# Side-chain replacements in a nanobody against a DUF1830 domain-containing protein

The target was a DUF1830 domain-containing protein from Cyanophyceae.

Target sequence: MIRFFPLAASSKVRCTYHNESDRFQIIRVIEEGQWLERTLAAGQRLKFEAYRNSHVDIYIADMAMMVLSDRLSCEGLID

Starting nanobody, numbered sequentially along the chain: EVQLQESGGGLVQAGGSLRLSCAASGSISDALMVGWYRQAPGKQREVVAVILGGGDLYYVDSVKGRFTISRDNAKNTVYLQMNSLKPEDTAVYYCNVLLRGPGFSSEWGKGTLVTVSS

Co-folded model of the target and the binder:
């Protein structure tokens, strides 16, 4: 039963985030004090690999203003 | 911290072409988003064309096939080639860059006027 120990979290899972809004979004995938950032146009999908316990912050980019819109667990975005 | 300067605007007849340049005072090669917006009199500023951090290009439908965005990272410059110009393209065109960082950083240029006469 050790398959789901934290060390097993070194295996990344395939995730997809879909920008269903009509705005540009900045997607920040947060892993252990580091993050990767990507920009999505309206309707775009981002496919990425992340640990299940990683988080994704969603910012709306509205004319020079970045507003945090949501914080999601990568577990909820698994394909 | 990064300053943007647009150039290349002016008066042009319908059907004509213009090339806008946006020179940045520092590196924009790793920007999250860089591109062109426009504001016509009495209207809200709207996106025209954007280069996303992953390299994907976005164009508003009204300019697809007529406008081309590009950049030269060595010169810290982004361009907008505008062909087949129409009077409805008349606006002040602004360059914007969204930079990485904990709180992000968004910088706008002062704008360059494009007037397309019929």
């Amino acid at each position: 039963m050790i398959r789901f120990f934290p060390l097993a979290a070194s295996s990344k899972v395939r995730c997809t985030y879909h920008n269903e809004s009509d705005r540009f979004q900045i997607i920040r995938v947060i892993e252990e004090g580091q993050w990767l950032e990507r920009t999505l146009a309206a309707g775009q999908r981002l496919k990425f690999e992340a640990y299940r316990n990683s988080h994704v912050d969603i910012y709306i980019a509205d004319m020079a203003m970045m507003v945090l819109s949501d914080r999601l667990s990568c577990e909820g975005l698994i394909d | 911290e990064v300053q943007l300067q647009e150039s290349g605007g002016g008066l042009v007849q319908a059907g004509g072409s213009l090339r806008l340049s946006c020179a940045a005072s520092g590196s924009i090669s790793d920007a999250l988003m860089v591109g062109w917006y426009r504001q016509a009199p009495g209207k809200q500023r709207e996106v025209v064309a954007v280069i996303l951090g992953g390299g994907d290009l976005y164009y508003v439908d009204s300019v697809k096939g007529r406008f081309t965005i590009s950049r030269d990272n060595a010169k810290n410059t982004v361009y907008l080639q505008m062909n087949s110009l129409k009077p409805e393209d008349t606006a002040v065109y602004y360059c914007n860059v969204l930079l990485r960082g904990p709180g992000f950083s968004s910088e706008w240029g002062k704008g360059t006027l494009v007037t397309v006469s019929s």

All structures and binding outcomes described here were computed rather than measured.

## The three CDR loops

The first variant changed Leu32 to Trp in CDR1 and Phe104 to Asn in CDR3, and was far less likely to bind, by the model. Leu32 had rested against target Ile26 and Glu37, and Phe104 against target Ile26, Arg28, Tyr59 and Met66. The variant could not be placed reliably, so crowding by tryptophan and loss of the phenyl ring remained only possible explanations.

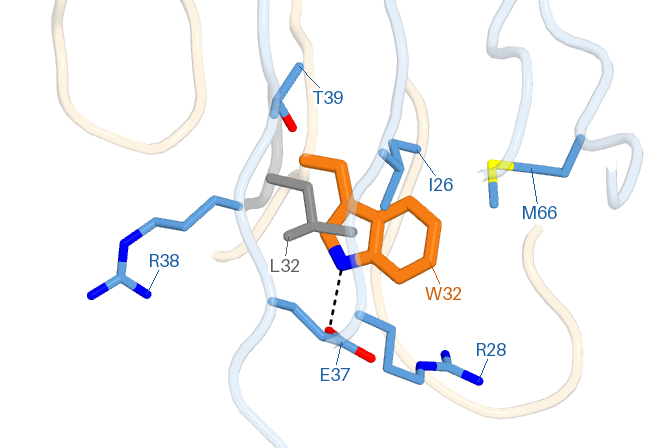
Leu32 to Trp near target Ile26, Glu37 and Thr39, with the old side chain gray, the new one orange and target residues blue. Each close-up shows one of several predicted models, with close polar atoms joined by dashes; the text follows the consensus of the predictions, so the two can differ.

Changing Val50 to Tyr in CDR2 and Pro102 to Glu in CDR3 left the modelled likelihood of binding about the same, and the starting design remained the baseline. Tyr50 still met target Phe24, while Glu102 preserved proline's backbone hydrogen bond to target Arg28 and its contact with Trp35. Elsewhere, packing was gained at target Ala41 and Phe24 and lost at Thr39 and Met63.

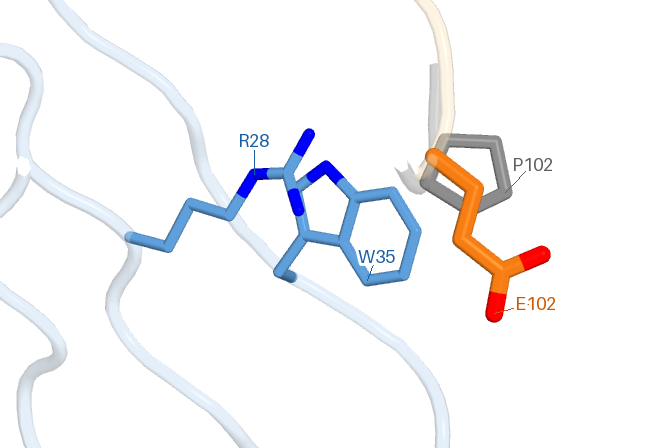
Pro102 to Glu beside target Arg28 and Trp35.

Gly53 to Asp in CDR2, with Leu98 to Ile in CDR3, made binding more likely in the model, and both entered the baseline. Glycine had only grazed target Thr39, whereas aspartate hydrogen-bonded to its backbone and side chain and lay against the positively charged target Arg38. Ile98 kept contact with target Met66 but left Ile26. The new polar contacts offered a plausible explanation, although the replacements were not tested separately.

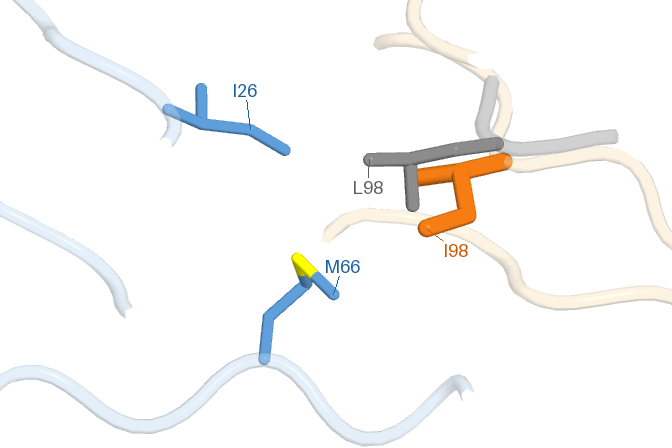
Leu98 to Ile beside target Ile26 and Met66.

## The CDR3 stem and neighbouring surfaces

A variant carrying Tyr58 to Ile in CDR2 and Ile98 to Phe was predicted to be less likely to bind than the new baseline. Ile58 stayed on target Phe24 and added Ala41, and Phe98 reached beyond target Met66 to Met63 and Ala64. Binder Ser106 lost its hydrogen bond to the target Ala64 backbone, suggesting that the larger ring disturbed its neighbours.

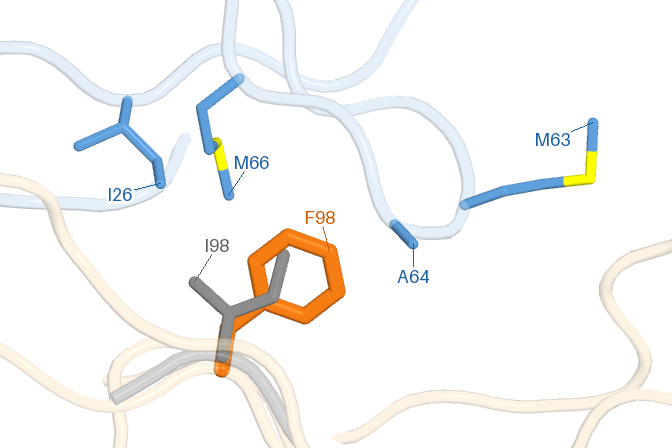
Ile98 to Phe among target Ile26, Met63, Ala64 and Met66.

Met33 to Ile in CDR1, combined with the reversion of Ile98 to Leu, lowered the computed likelihood of binding. Both positions kept their partners and added target Ile26, but the bond from binder Ser106 to target Ala64 again disappeared. Additional hydrophobic contact was therefore not enough to improve the design.

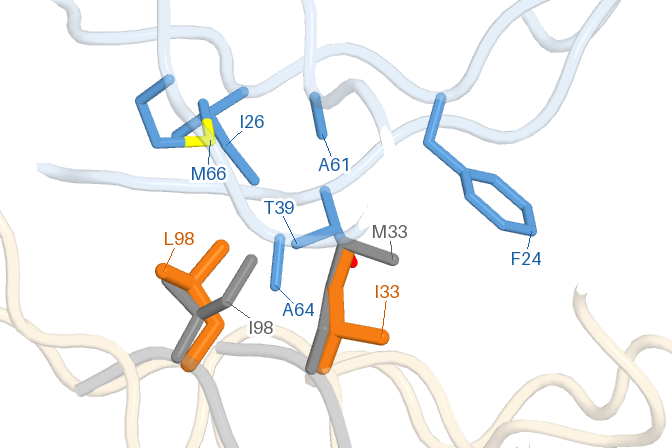
Met33 to Ile and Ile98 to Leu near target Phe24, Ile26, Thr39 and Met66.

With Asp56 to Asn in CDR2 and Asn96 to Tyr in CDR3, the nanobody was about as likely to bind, by the model, and neither replacement was kept. Position 56 gave up its hydrogen bond to target Gln44, while Tyr96 reached target Met63 and bonded to its backbone, perhaps in compensation. The binder's Ser106 bond was lost here too, so that loss alone did not predict a poorer outcome.

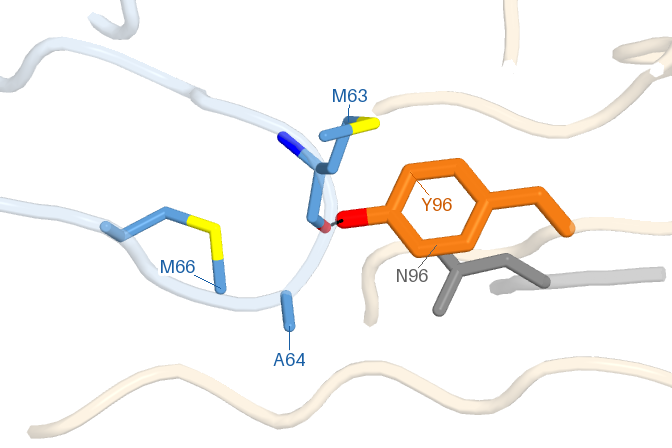
Asn96 to Tyr beside target Met63, Ala64 and Met66.

## The CDR3 tip and CDR2

Pairing Ile98 to Leu with Phe104 to Val made predicted binding far less likely. Valine only brushed target Arg28 and Met66, and Leu98 made little contact. Binder Gly101 and Pro102 lost their backbone bonds to target Arg28, and binder Asp53 lost its bond to the target Thr39 side chain. The large phenyl ring may have helped seat the loop in a way that valine could not.

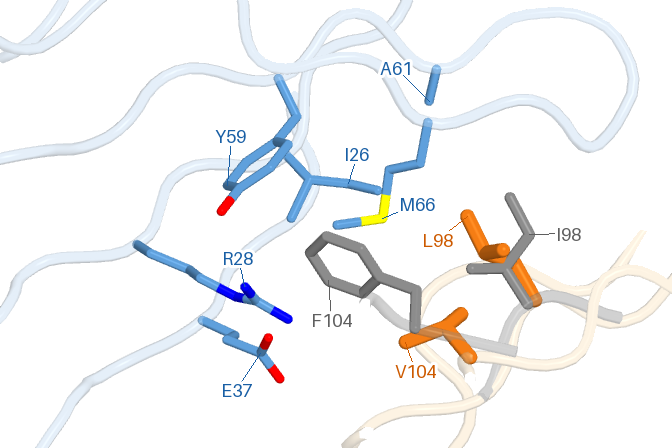
Phe104 to Val and Ile98 to Leu near target Ile26, Arg28, Tyr59 and Met66.

The CDR3 replacements Arg100 to Lys and Pro102 to Trp gave a variant that the model judged less likely to bind. Trp102 retained proline's contacts. Lysine, although still positive, lost the salt bridge to target Glu37 and lay near the like charge of target Arg38. This probably outweighed a new backbone bond between binder Gly101 and target Glu37.

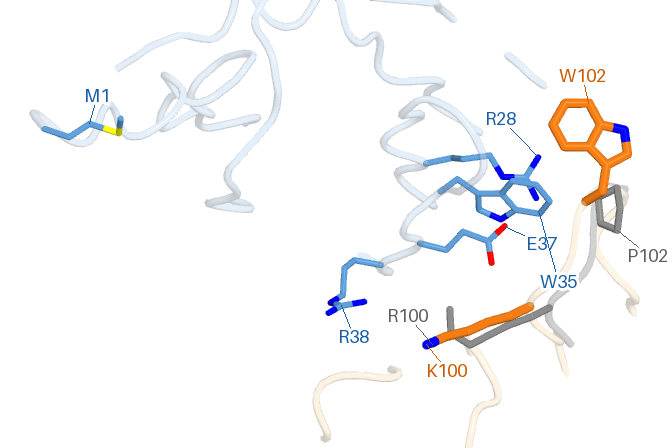
Pro102 to Trp and Arg100 to Lys near target Arg28, Trp35, Glu37 and Arg38.

When Asp53 to Gly accompanied Phe104 to Leu, the modelled likelihood of binding fell sharply. Glycine surrendered the hydrogen bonds to target Thr39 and the contact with Arg38, and binder Asp56 no longer bonded to target Gln44. Leu104 touched the same residues as phenylalanine. The clearest losses were thus in CDR2, although the smaller leucine may also have filled its site less well.

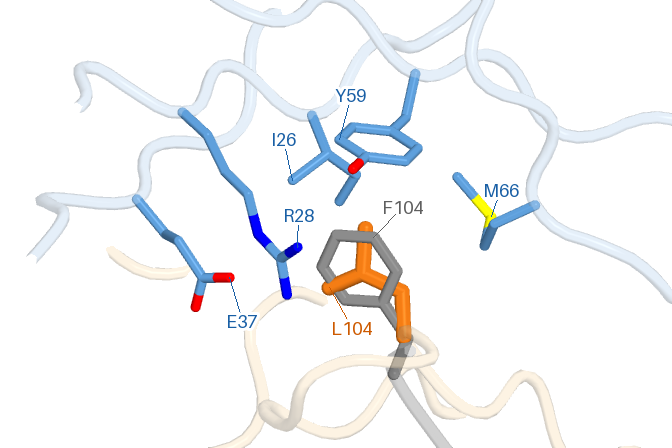
Phe104 to Leu among target Ile26, Arg28, Tyr59 and Met66.

Leu52 to Tyr in CDR2 and Gly101 to Ala in CDR3 together left the nanobody far less likely to bind, by the model. Leu52 had spanned target Phe24, Thr39 and Ala41, but tyrosine kept only Phe24. Binder Leu32 also lost its backbone bond to target Thr39, and binder Met33 shifted from target Phe24 and Thr39 to Ala61. Since Ala101 still bonded to target Arg28, the bulkier tyrosine seemed the likelier cause.

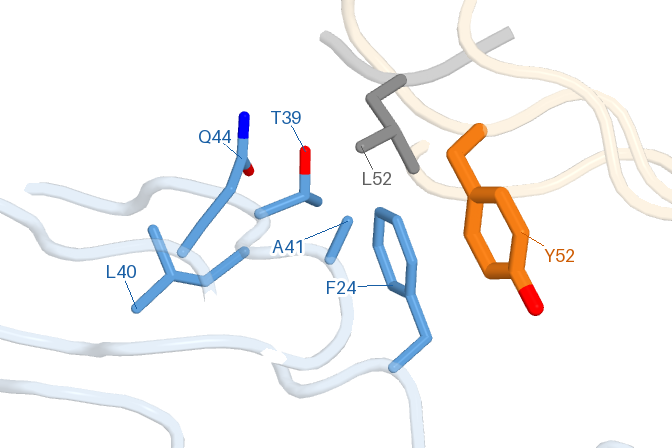
Leu52 to Tyr near target Phe24, Thr39 and Ala41.

After Asn96 to Gln and Pro102 to Leu, binding was computed to be less likely. Position 96 stayed at the margin of the interface, and Leu102 maintained the contacts with target Arg28 and Trp35. Scattered gains and losses elsewhere did not clearly explain the result.

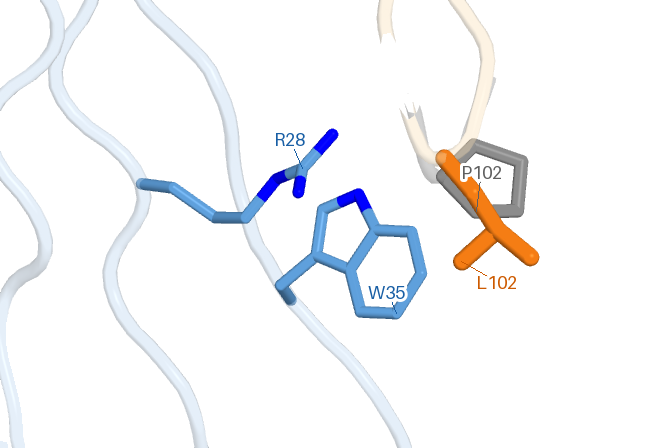
Pro102 to Leu beside target Arg28 and Trp35.

## Around target Phe24 and Met66

The variant with Val34 to Leu in CDR1 and Tyr58 to Val was more likely to bind, by the model, and became the baseline. Position 34 had no lasting contact with the target before or after, and Val58 lay against target Phe24 as tyrosine had. The contacts did not account for the gain, which might have involved packing within the nanobody.

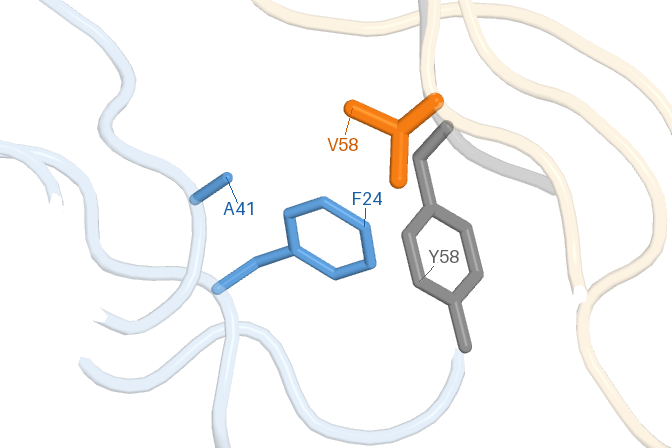
Tyr58 to Val beside target Phe24 and Ala41.

Met33 to Leu, together with Ser106 to Asn in CDR3, raised the predicted likelihood of binding, and both were carried forward. Leu33 preserved the contacts with target Phe24 and Thr39. Where serine had bonded to the backbone of target Ala64, the longer asparagine bonded to that of Met63 and touched both Ala64 and Met66. Framework Trp108 also gained a bond to the target Met63 backbone, and binder Ile98 reached target Ile26. A closer fit to the target's methionine-rich loop may have contributed.

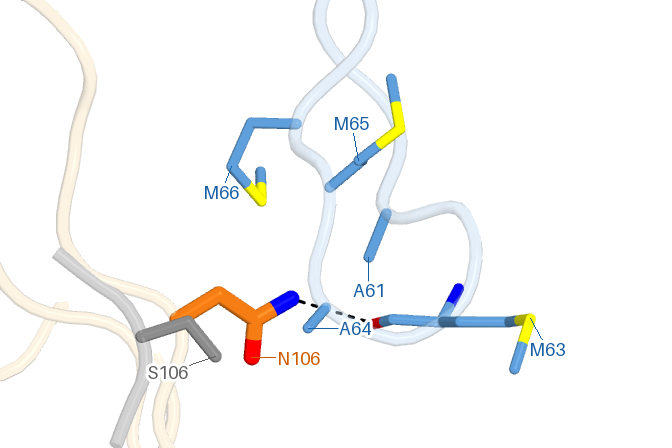
Ser106 to Asn near target Met63, Ala64 and Met66.

Introducing Ile98 to Arg and Phe104 to Leu made binding far less likely in the model. Arg98 kept target Met66 but lost Ile26, and brought a charge to a largely nonpolar patch. Leu104 again retained phenylalanine's partners without its broad aromatic face. Either change could have been costly.

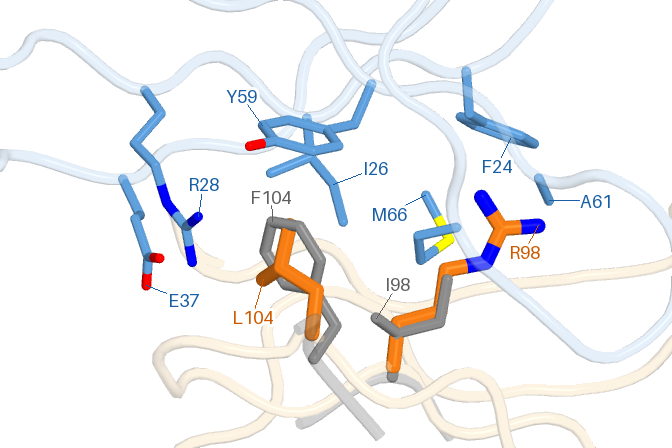
Phe104 to Leu and Ile98 to Arg near target Ile26, Arg28, Tyr59 and Met66.

## The target strand from Glu37 to Thr39

With Leu52 to His and Asp53 to Trp, the computed likelihood of binding dropped steeply. No dependable arrangement of the complex emerged, so the new contacts were unknown. Histidine put a polar ring where leucine had met target Phe24, Thr39 and Ala41. Tryptophan removed the carboxylate that, in this baseline, bonded to target Thr39 and formed a salt bridge with Arg38.

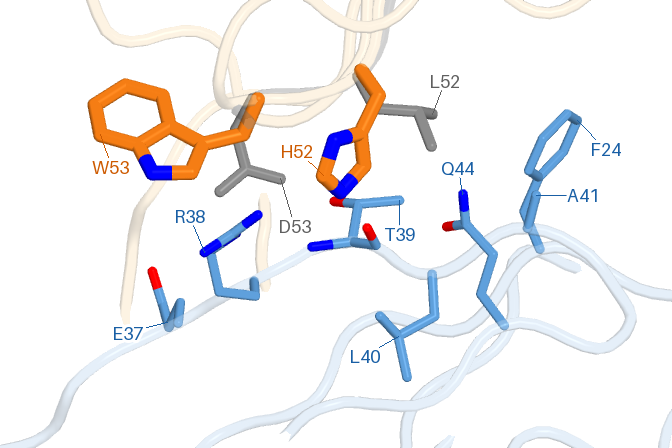
Leu52 to His and Asp53 to Trp, overlaid on the baseline pose near target Phe24, Arg38, Thr39 and Ala41.

Arg100 to Ile and Gly103 to Asn, both in CDR3, produced a variant far less likely to bind, by the model. Isoleucine could not replace the salt bridge and scarcely reached target Glu37, while position 103 lost its faint contact with target Met66. The missing charge pair was a likely cause, as with Lys100, although replacing glycine may also have strained the loop.

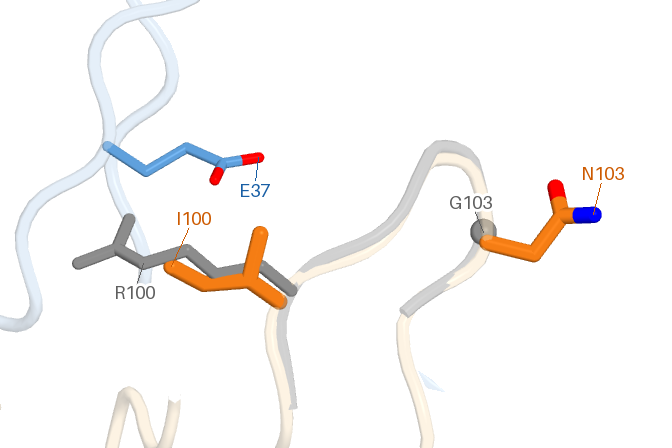
Arg100 to Ile and Gly103 to Asn with target Glu37.

A variant combining Leu32 to Lys in CDR1 with Gly54 to Glu in CDR2 was predicted to be far less likely to bind. Lys32 kept leucine's contacts and added a salt bridge to target Glu37, and Glu54 formed another with target Arg38. However, binder Ile98, Pro102 and Asn106 parted from target Ile26, Trp35 and Ala64, respectively. The new bridges may have added little because both target charges already had partners.

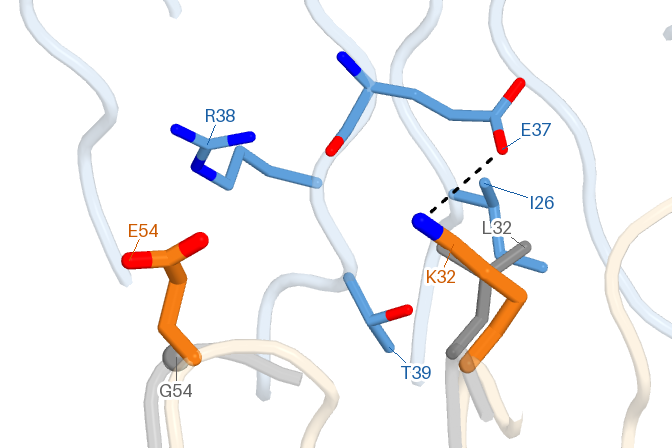
Leu32 to Lys and Gly54 to Glu near target Ile26, Glu37, Arg38 and Thr39.

## The whole interface

The best design carried Met33 to Leu, Val34 to Leu, Gly53 to Asp, Tyr58 to Val, Leu98 to Ile and Ser106 to Asn. By the model, it was far more likely to bind than the starting nanobody, and its interface was predicted with confidence.

Final sequence: EVQLQESGGGLVQAGGSLRLSCAASGSISDALLLGWYRQAPGKQREVVAVILDGGDLVYVDSVKGRFTISRDNAKNTVYLQMNSLKPEDTAVYYCNVILRGPGFSNEWGKGTLVTVSS

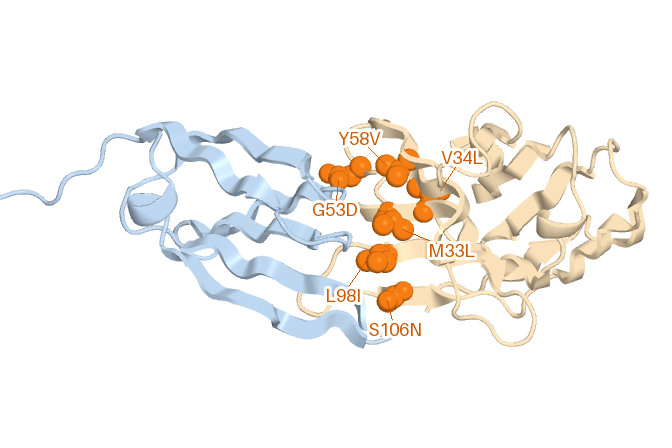
The final complex, with the target pale blue, the binder pale orange and side chains that differ from the start as orange spheres.

The predictions favored nonpolar side chains over two target patches, though paired replacements left individual contributions uncertain. Binder Leu33, Val47, Val50, Leu52 and Val58 surrounded target Phe24. The patch around target Ile26, Tyr59 and Met66 took the binder's aromatic Phe104, supported by aliphatic Leu32 and Ile98.

The favored polar contacts joined binder Asp53 to target Arg38 and Thr39, binder Arg100 to target Glu37, and binder Asn106 and Trp108 to the target Met63 backbone. The binder's own backbone held target Thr39 through position 32 and target Arg28 through positions 101 and 102.

The predictions disfavored variants that shrank binder Phe104, replaced Asp53, Ile98 or Arg100, put a polar ring at position 52, or added bulk or charge at position 32. Extra packing and salt bridges often brought no predicted benefit when existing contacts were lost alongside them.